Fitting a minibinder to an aromatic patch with acidic edges

Exposed aromatic rings and charged carboxylates ask different things of a binding partner. Rings favor close nonpolar cover, while carboxylates need water or a polar counterpart. Both occur together on the target here, a polymerase beta nucleotidyltransferase domain-containing protein from unclassified Candidatus Latescibacteria. All the structures and binding effects that follow are computed, not measured.

Target sequence: MIATDDMRILLAHAKKYKLTKVILFGSSKEKTDARDIDIGIRGIAPEFFFDFGWELYRDLSKPVDVIDLSKDCLFNRLVEKDGLALYG

Starting minibinder, 69 residues: QEEEYVEFDDYTEKALLFFLKKKKEEFKIKDEDYNELLNILNAAKEGKLNLRETRRLIFRIFRKIARSQ

The two are predicted to dock like this:
């Protein structure tokens, strides 16, 4: 689970970058006290991927790991299948 | 094993380098600090760091640089 303030900030950044999908995965999907926030995203322009990650690192209450779901691989398929869609 | 599928590839390298160049100019990062960031990028290219480790280390160092300026 993700804290309300972190959710609001995350979704604001997703809108800013016009993302088409945001998925919460890993332990943060189920635990409020997880050390990290793990998210997968779609729709990011490649040149802004690390800008998005930096802004979340700066603004969220916990460390965040971001993956780009545009690459078709087994891990990304599992994230999209089993993750919690937050946006899109 | 999970990090294997979000491995540090040529595309990711270019995106990170582009980010670092933008931030060097934006924050007027000293050459010595910028070289530290580039050394981390090079370690990732050599397979010594995965994407998660690289991103976290880069952002931690960059935050320290931004706070000192």
């Amino acid at each position: 689970m993700i804290a309300t303030d972190d959710m609001r900030i995350l979704l604001a950044h997703a809108k800013k970058y016009k993302l088409t999908k945001v998925i919460l995965f890993g332990s943060s999907k189920e635990k409020t006290d997880a050390r990290d926030i793990d998210i997968g995203i779609r729709g990011i322009a490649p040149e802004f991927f690390f800008d998005f990650g930096w802004e979340l690192y700066r603004d969220l209450s916990k460390p965040v790991d971001v993956i780009d779901l545009s690459k078709d691989c087994l891990f990304n398929r599992l994230v999209e299948k089993d993750g919690l869609a937050l946006y899109g | 094993q999970e990090e294997e599928y979000v491995e540090f590839d040529d595309y990711t390298e270019k995106a990170l380098l582009f980010f670092l160049k933008k931030k060097k100019e934006e924050f007027k990062i000293k050459d010595e600090d910028y070289n530290e960031l580039l050394n981390i990028l090079n370690a990732a290219k050599e397979g010594k760091l995965n994407l998660r480790e690289t991103r976290r280390l880069i952002f931690r160092i960059f935050r320290k640089i931004a706070r000192s300026q």

A target helix displays Phe50, Trp54 and Tyr57, with Asp51 alongside, while Asp65 on a strand and Asp36 in a loop form an acidic flank. The binder meets this surface mainly with its first and third helices. Each trial alters the working design, the best so far, and is compared with it.

Is L16I a gain or a loss for binding? The binder's Leu16, in the first helix, rests against target Phe50.

Prediction: Seemingly a loss. Isoleucine still reaches Phe50, but binder Thr12 loses its contact with that ring. Branching nearer the backbone may disturb the local fit.

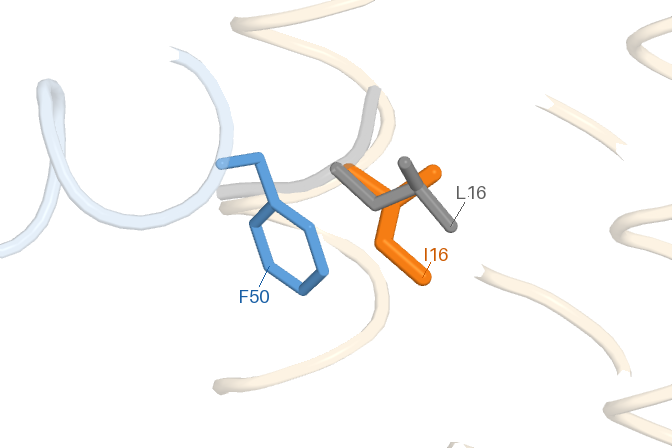
L16I beside target Phe50, with the old side chain gray, the new one orange and target residues blue. Here and below, any dashes link polar atoms that lie close in one sampled model; a bond that most other predictions lack is treated as absent in the text.

How does E2N alter the interaction? The binder's Glu2 lies in a loop and has no steady target contact.

Prediction: It leaves the interaction essentially unaltered. Asparagine finds no partner either, and the working design keeps Glu2.

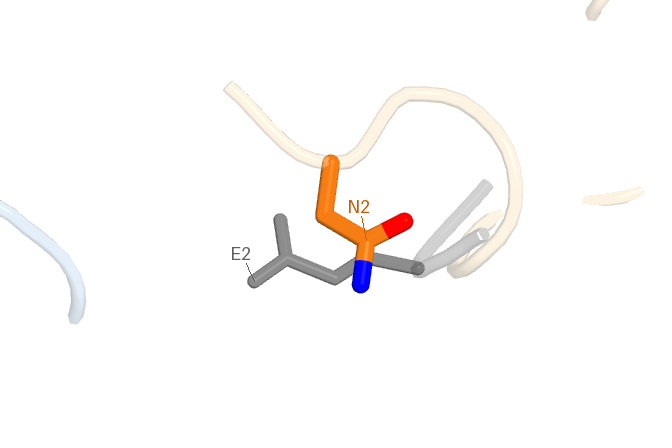
E2N, with the old binder laid onto the new pose and no target residue near enough to draw.

Would R56H with F59M compromise the binder's hold? In its third helix, Arg56 forms salt bridges with target Asp36 and Asp65, and Phe59 covers target Gly53, Trp54 and Tyr57.

Prediction: Yes, probably severely. No reliable bound arrangement emerges. Histidine is mostly uncharged and methionine lacks a flat ring, so either substitution could be responsible.

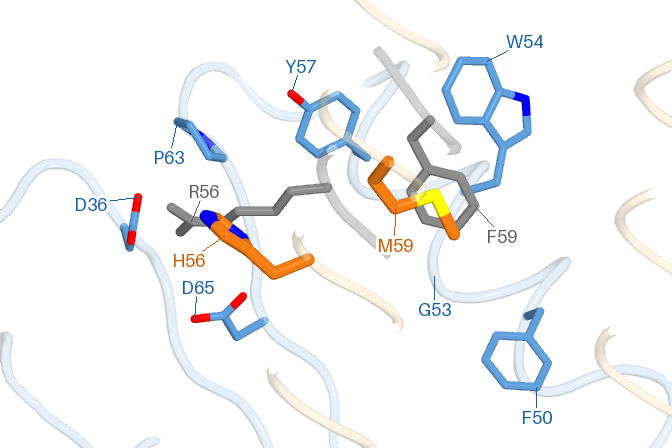
R56H and F59M, with target residues including Asp36, Trp54, Tyr57 and Asp65.

How does R52L fare against the working design? The binder's Arg52, in the third helix, pairs with target Asp36 and Asp65 and also leans on the latter.

Prediction: About equally. Leucine gives up the salt bridges but stays against Asp65, and binder Phe59 gains contact with target Phe50. The charge here appears dispensable, though the substitution is not kept.

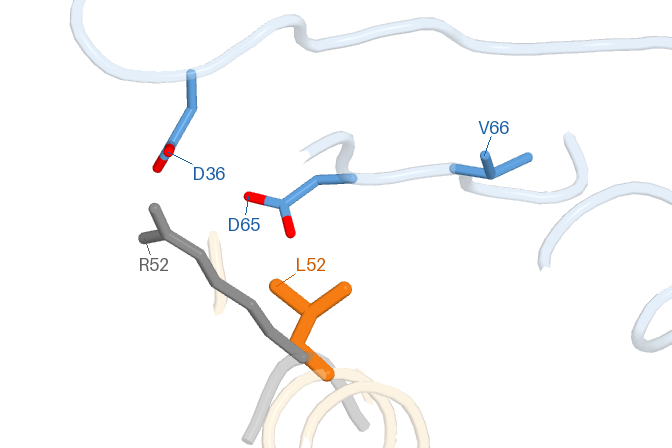
R52L near target Asp36, Asp65 and Val66.

After F19L, does the binder bind more or less avidly? Its Phe19, in the first helix, nestles against target Phe50, Asp51 and Trp54.

Prediction: Far less avidly, it seems. The binder cannot be placed with confidence. Leucine is hydrophobic too, but probably cannot fill the space between the target's rings as phenylalanine does.

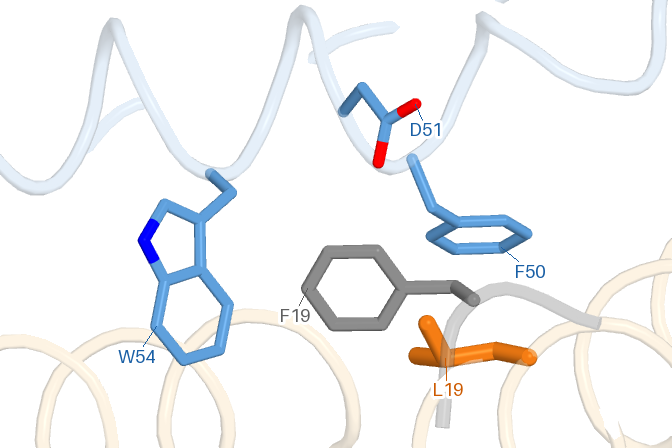
F19L among target Phe50, Asp51 and Trp54.

Does K23E amount to a gain or a loss? The binder's Lys23, in the first helix, only grazes target Trp54.

Prediction: Seemingly a large loss. The complex becomes uncertain, which so faint a contact does not explain. One possibility is that a negative charge is unwelcome near an aromatic face on an already acidic surface.

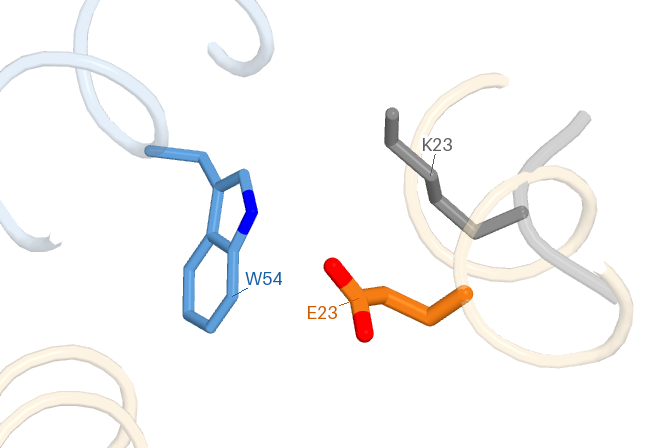
K23E next to target Trp54.

What does F19Y do to the interaction? It adds a hydroxyl to the binder ring that meets target Phe50, Asp51 and Trp54.

Prediction: The interaction is greatly diminished. No convincing complex forms, perhaps because the hydroxyl crowds the site or is buried without a partner. Aromatic character alone appears insufficient here.

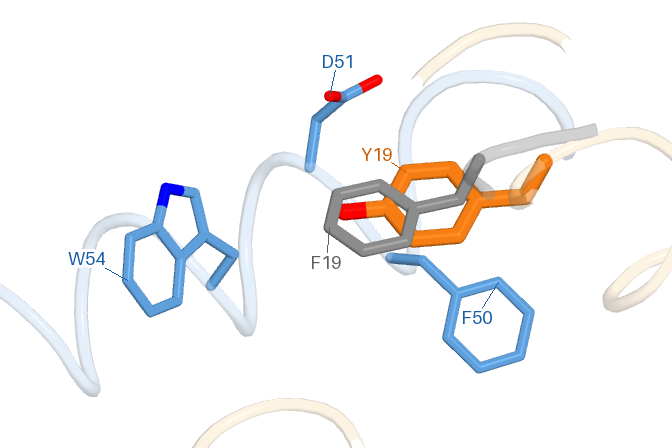
F19Y with target Phe50, Asp51 and Trp54.

Would L16F loosen the binder's hold? It puts a ring in place of the leucine touching target Phe50.

Prediction: Yes, it likely would. The Phe50 contact persists, while binder Arg63 shifts its hydrogen bond from the side chain of target Tyr57 to its backbone. Taken with L16I, this suggests that leucine's shape matters more than general greasiness.

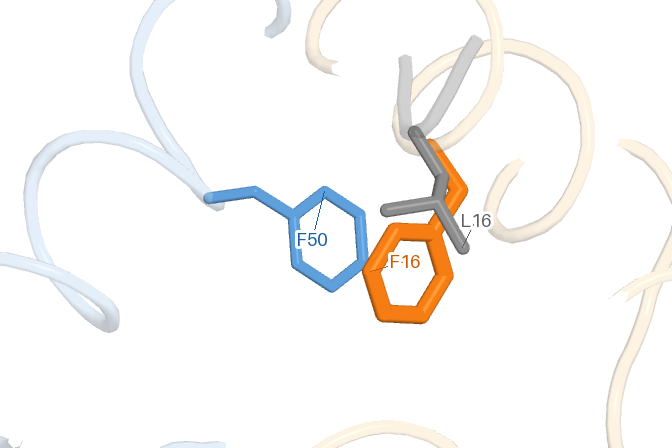
L16F beside target Phe50.

How does a variant with L16Y and R63Y fare? Binder Leu16 touches target Phe50, while Arg63, in the third helix, lies against target Trp54 and Tyr57 and hydrogen bonds to the latter.

Prediction: Much worse. The binder has no dependable placement. A ring may again fit poorly at position 16, but its effect cannot be separated from the loss of arginine.

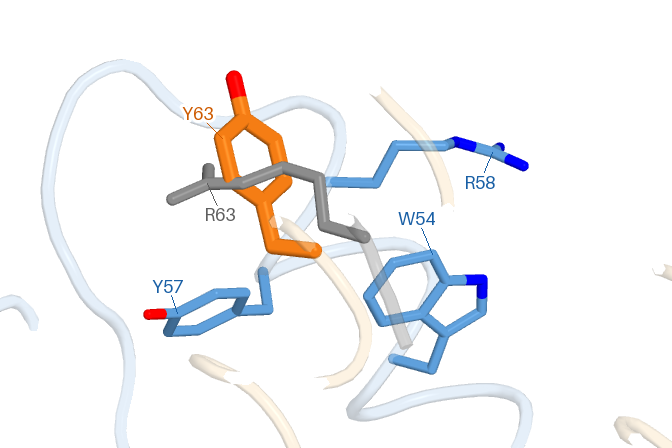
R63Y near target Trp54, Tyr57 and Arg58.

With R52Y and F59L, is binding more or less avid? Binder Arg52 bridges to target Asp36 and Asp65, and binder Phe59 sits over target Gly53, Trp54 and Tyr57.

Prediction: Much less avid, apparently. The bound arrangement is unresolved. Since position 52 tolerates leucine, suspicion falls on losing the ring that covers the space above glycine, although a bulky Tyr52 could also be at fault.

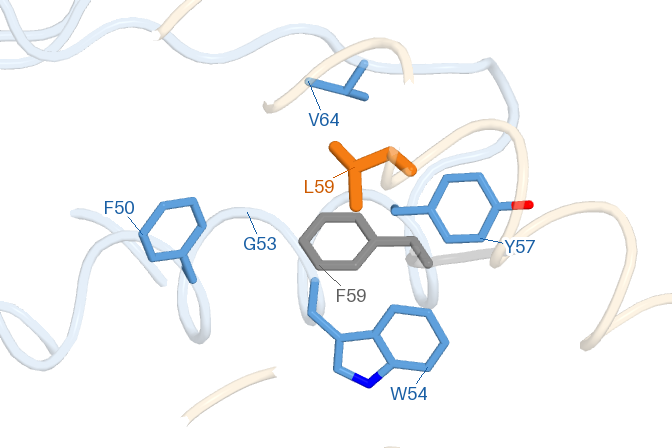
F59L with target residues including Gly53, Trp54 and Tyr57.

Is F62L a gain or a loss for binding? The binder's Phe62, in the third helix, presses against target Trp54.

Prediction: Seemingly a gain, and F62L joins the working design. Leucine touches the same tryptophan, so the contacts alone do not explain the improvement. A smaller side chain may let its neighbors settle more comfortably around that ring.

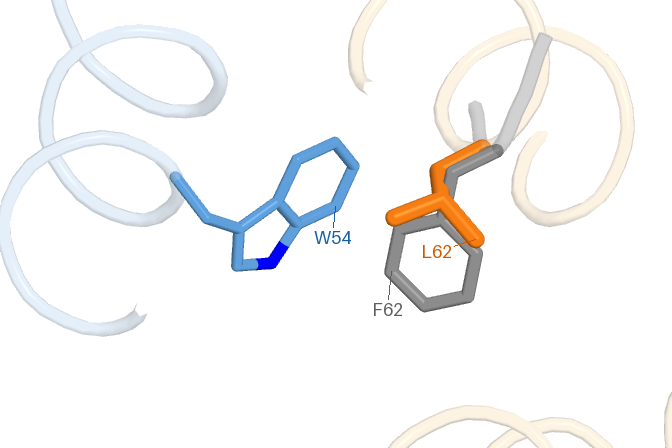
F62L beside target Trp54.

How do Y11H and F59R alter the interaction? In the working design, first-helix Tyr11 touches target Pro46 and hydrogen bonds to target Glu47, while Phe59 still covers target Gly53, Trp54 and Tyr57.

Prediction: The interaction is sharply diminished. His11 has no steady partner, Arg59 lies against target Tyr57 and Asp65, and the binder shifts. Its residues 62, 63 and 65 gain contacts, but its Leu51 leaves target Phe50, and its Arg52 and Arg56 lose salt bridges. A charge may suit the aromatic patch poorly, though Y11H could contribute.

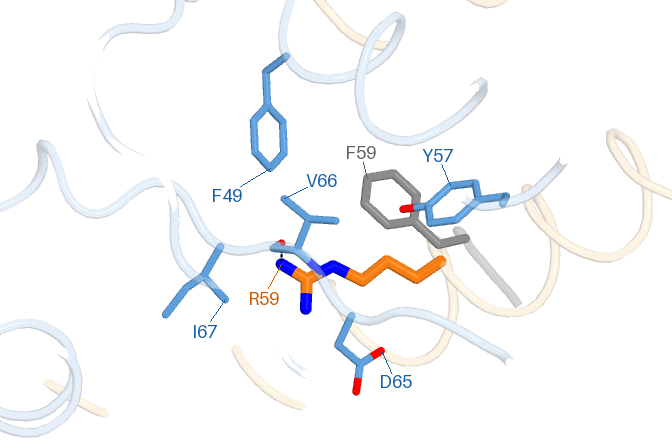
F59R near target Phe49, Tyr57 and Asp65, with the old binder laid onto the new pose.

Would D9S compromise the hold? The binder's Asp9, in a loop, just brushes target Lys71.

Prediction: Unlikely; the hold probably stays the same. Serine makes no lasting contact, suggesting that this peripheral pairing adds little. Asp9 stays.

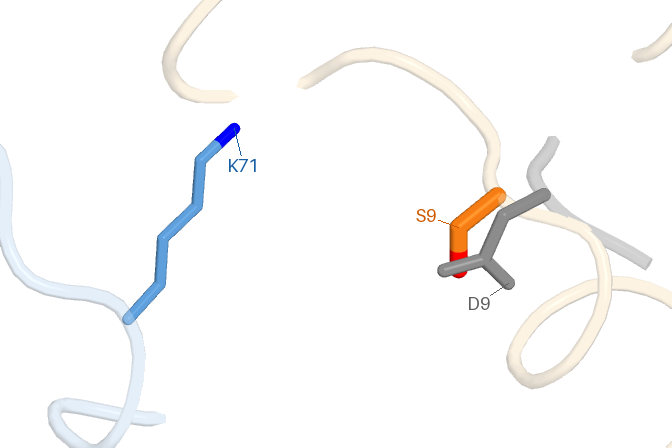
D9S near target Lys71.

How does R52N with L62F compare with the working design? Binder Arg52 now has a salt bridge to target Asp65, and binder Leu62 rests on target Trp54.

Prediction: It fares worse. Asn52 scarcely reaches Asp65, and Phe62 still meets Trp54. The binder's Phe27 loses contact with Trp54, while its Phe59 gains target Phe50. Undoing F62L plausibly accounts for some of the decline, but asparagine is not tested alone.

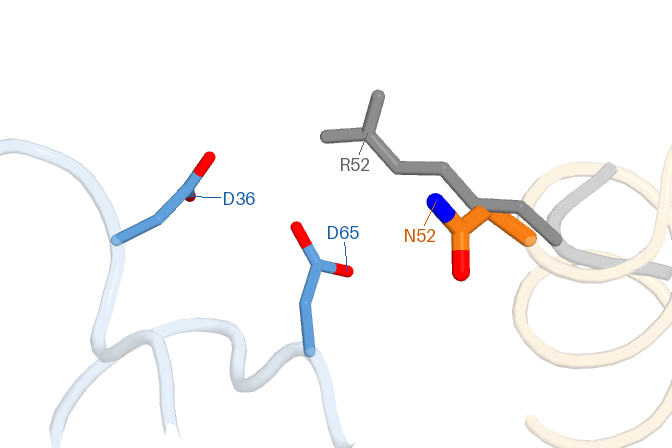
R52N near target Asp36 and Asp65.

After R55K and R60K, does the binder bind more or less avidly? Both sit in its third helix, where Arg55 forms a salt bridge with target Asp65 and Arg60 skims target Tyr57.

Prediction: More avidly, it seems, and both substitutions are carried forward. Lys55 keeps the salt bridge, lies against target Phe50 and hydrogen bonds to the backbone of target Val66, as arginine does in the starting design. Lys60 remains marginal. The contacts hint that slimmer lysine fits better at position 55, but neither substitution is isolated.

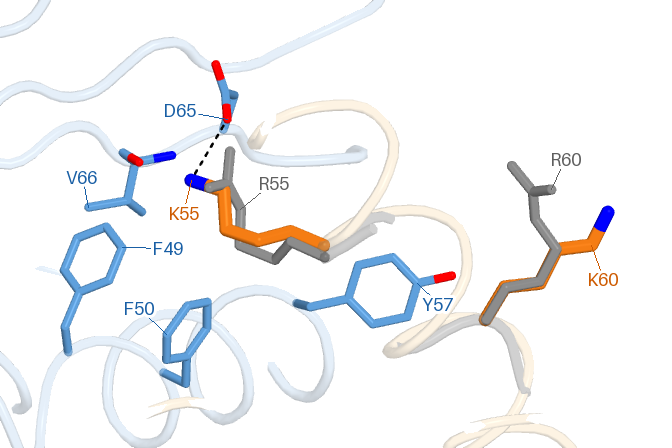
R55K and R60K, with target residues including Phe50, Tyr57, Asp65 and Val66.

Are F19L and F27Y together a gain or a loss? In the binder's first helix, Phe19 meets target Phe50, Asp51 and Trp54, and Phe27 also touches Trp54.

Prediction: Seemingly a loss. Leu19 retains Phe50 and Asp51 but no longer reaches Trp54, while Tyr27 keeps its contact and adds a hydrogen bond to that tryptophan. This fits the idea that leucine is too small at position 19, even though the complex stays well defined this time.

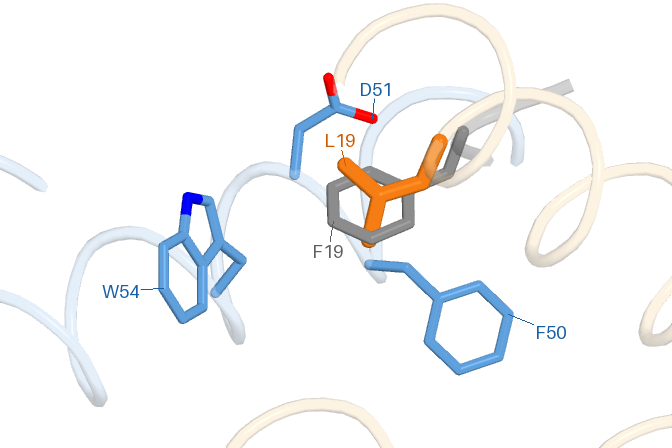
F19L alongside target Phe50, Asp51 and Trp54.

What effect do E4D and E7D have on the interaction? These binder loop glutamates lightly touch target Cys73 and Lys71, respectively.

Prediction: They leave it about the same and are not kept. Asp4 settles against target Phe75, and Asp7 has no steady contact. Shortening these outlying acids seems to matter little.

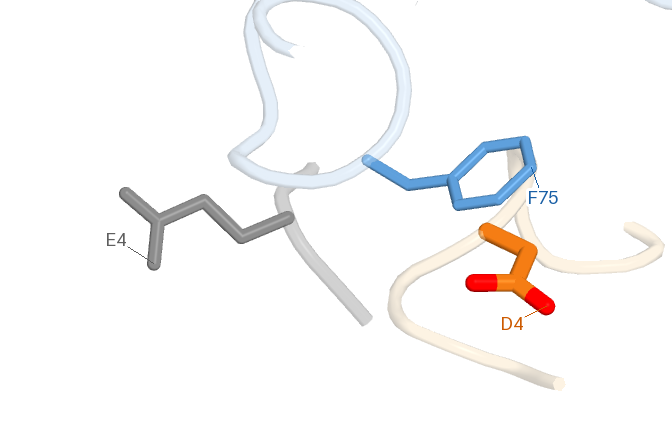
E4D near target Phe75, with the old binder laid onto the new pose.

Would F19Y with F59T weaken the binder's hold? Its Phe19 contacts target Phe50, Asp51 and Trp54, and its Phe59 contacts target Gly53, Trp54 and Tyr57.

Prediction: Yes, probably by a lot. No trustworthy complex emerges. F19Y is already very damaging alone in an earlier background, so the cost of the small, polar threonine is unclear.

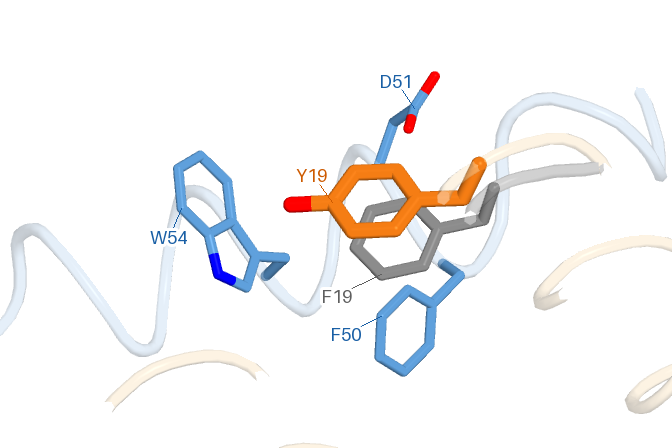
F19Y amid target Phe50, Asp51 and Trp54.

The best design overall carries R55K, R60K and F62L. It is predicted to bind far better than the start, with a confidently modelled interface.

Final sequence: QEEEYVEFDDYTEKALLFFLKKKKEEFKIKDEDYNELLNILNAAKEGKLNLRETKRLIFKILRKIARSQ

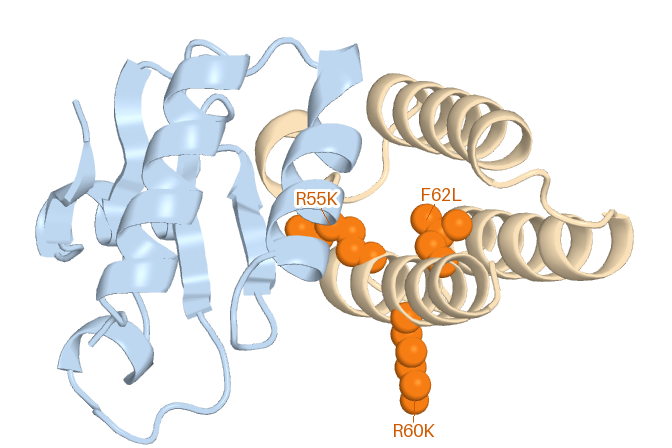
The final complex, with the target pale blue, the binder pale orange and the R55K, R60K and F62L side chains as orange spheres.

The predictions favor closely fitted nonpolar cover for the target's Phe50, Trp54 and Tyr57. On the binder, that means phenylalanine at 19, leucine at 16, and leucine over phenylalanine at 62, supported by Thr12, Ala15, Phe27 and Leu51. Phe59 also looks worth keeping, since every variant lacking it fares far worse, though always with a second substitution.

Around that core, the predictions favor positive side chains: binder Lys22 facing target Asp51, Lys55 facing target Asp65 and the Val66 backbone, Arg56 facing target Asp36, and Arg63 along target Trp54 and Tyr57. None of these is tested alone, and the advantage of Lys55 comes paired with Lys60. Binder position 52 can trade its charge for leucine, and the loop near the binder's N terminus tolerates the modest changes tried. What the predictions discourage is glutamate at 23, isoleucine or a ring at 16, and either leucine or tyrosine at 19.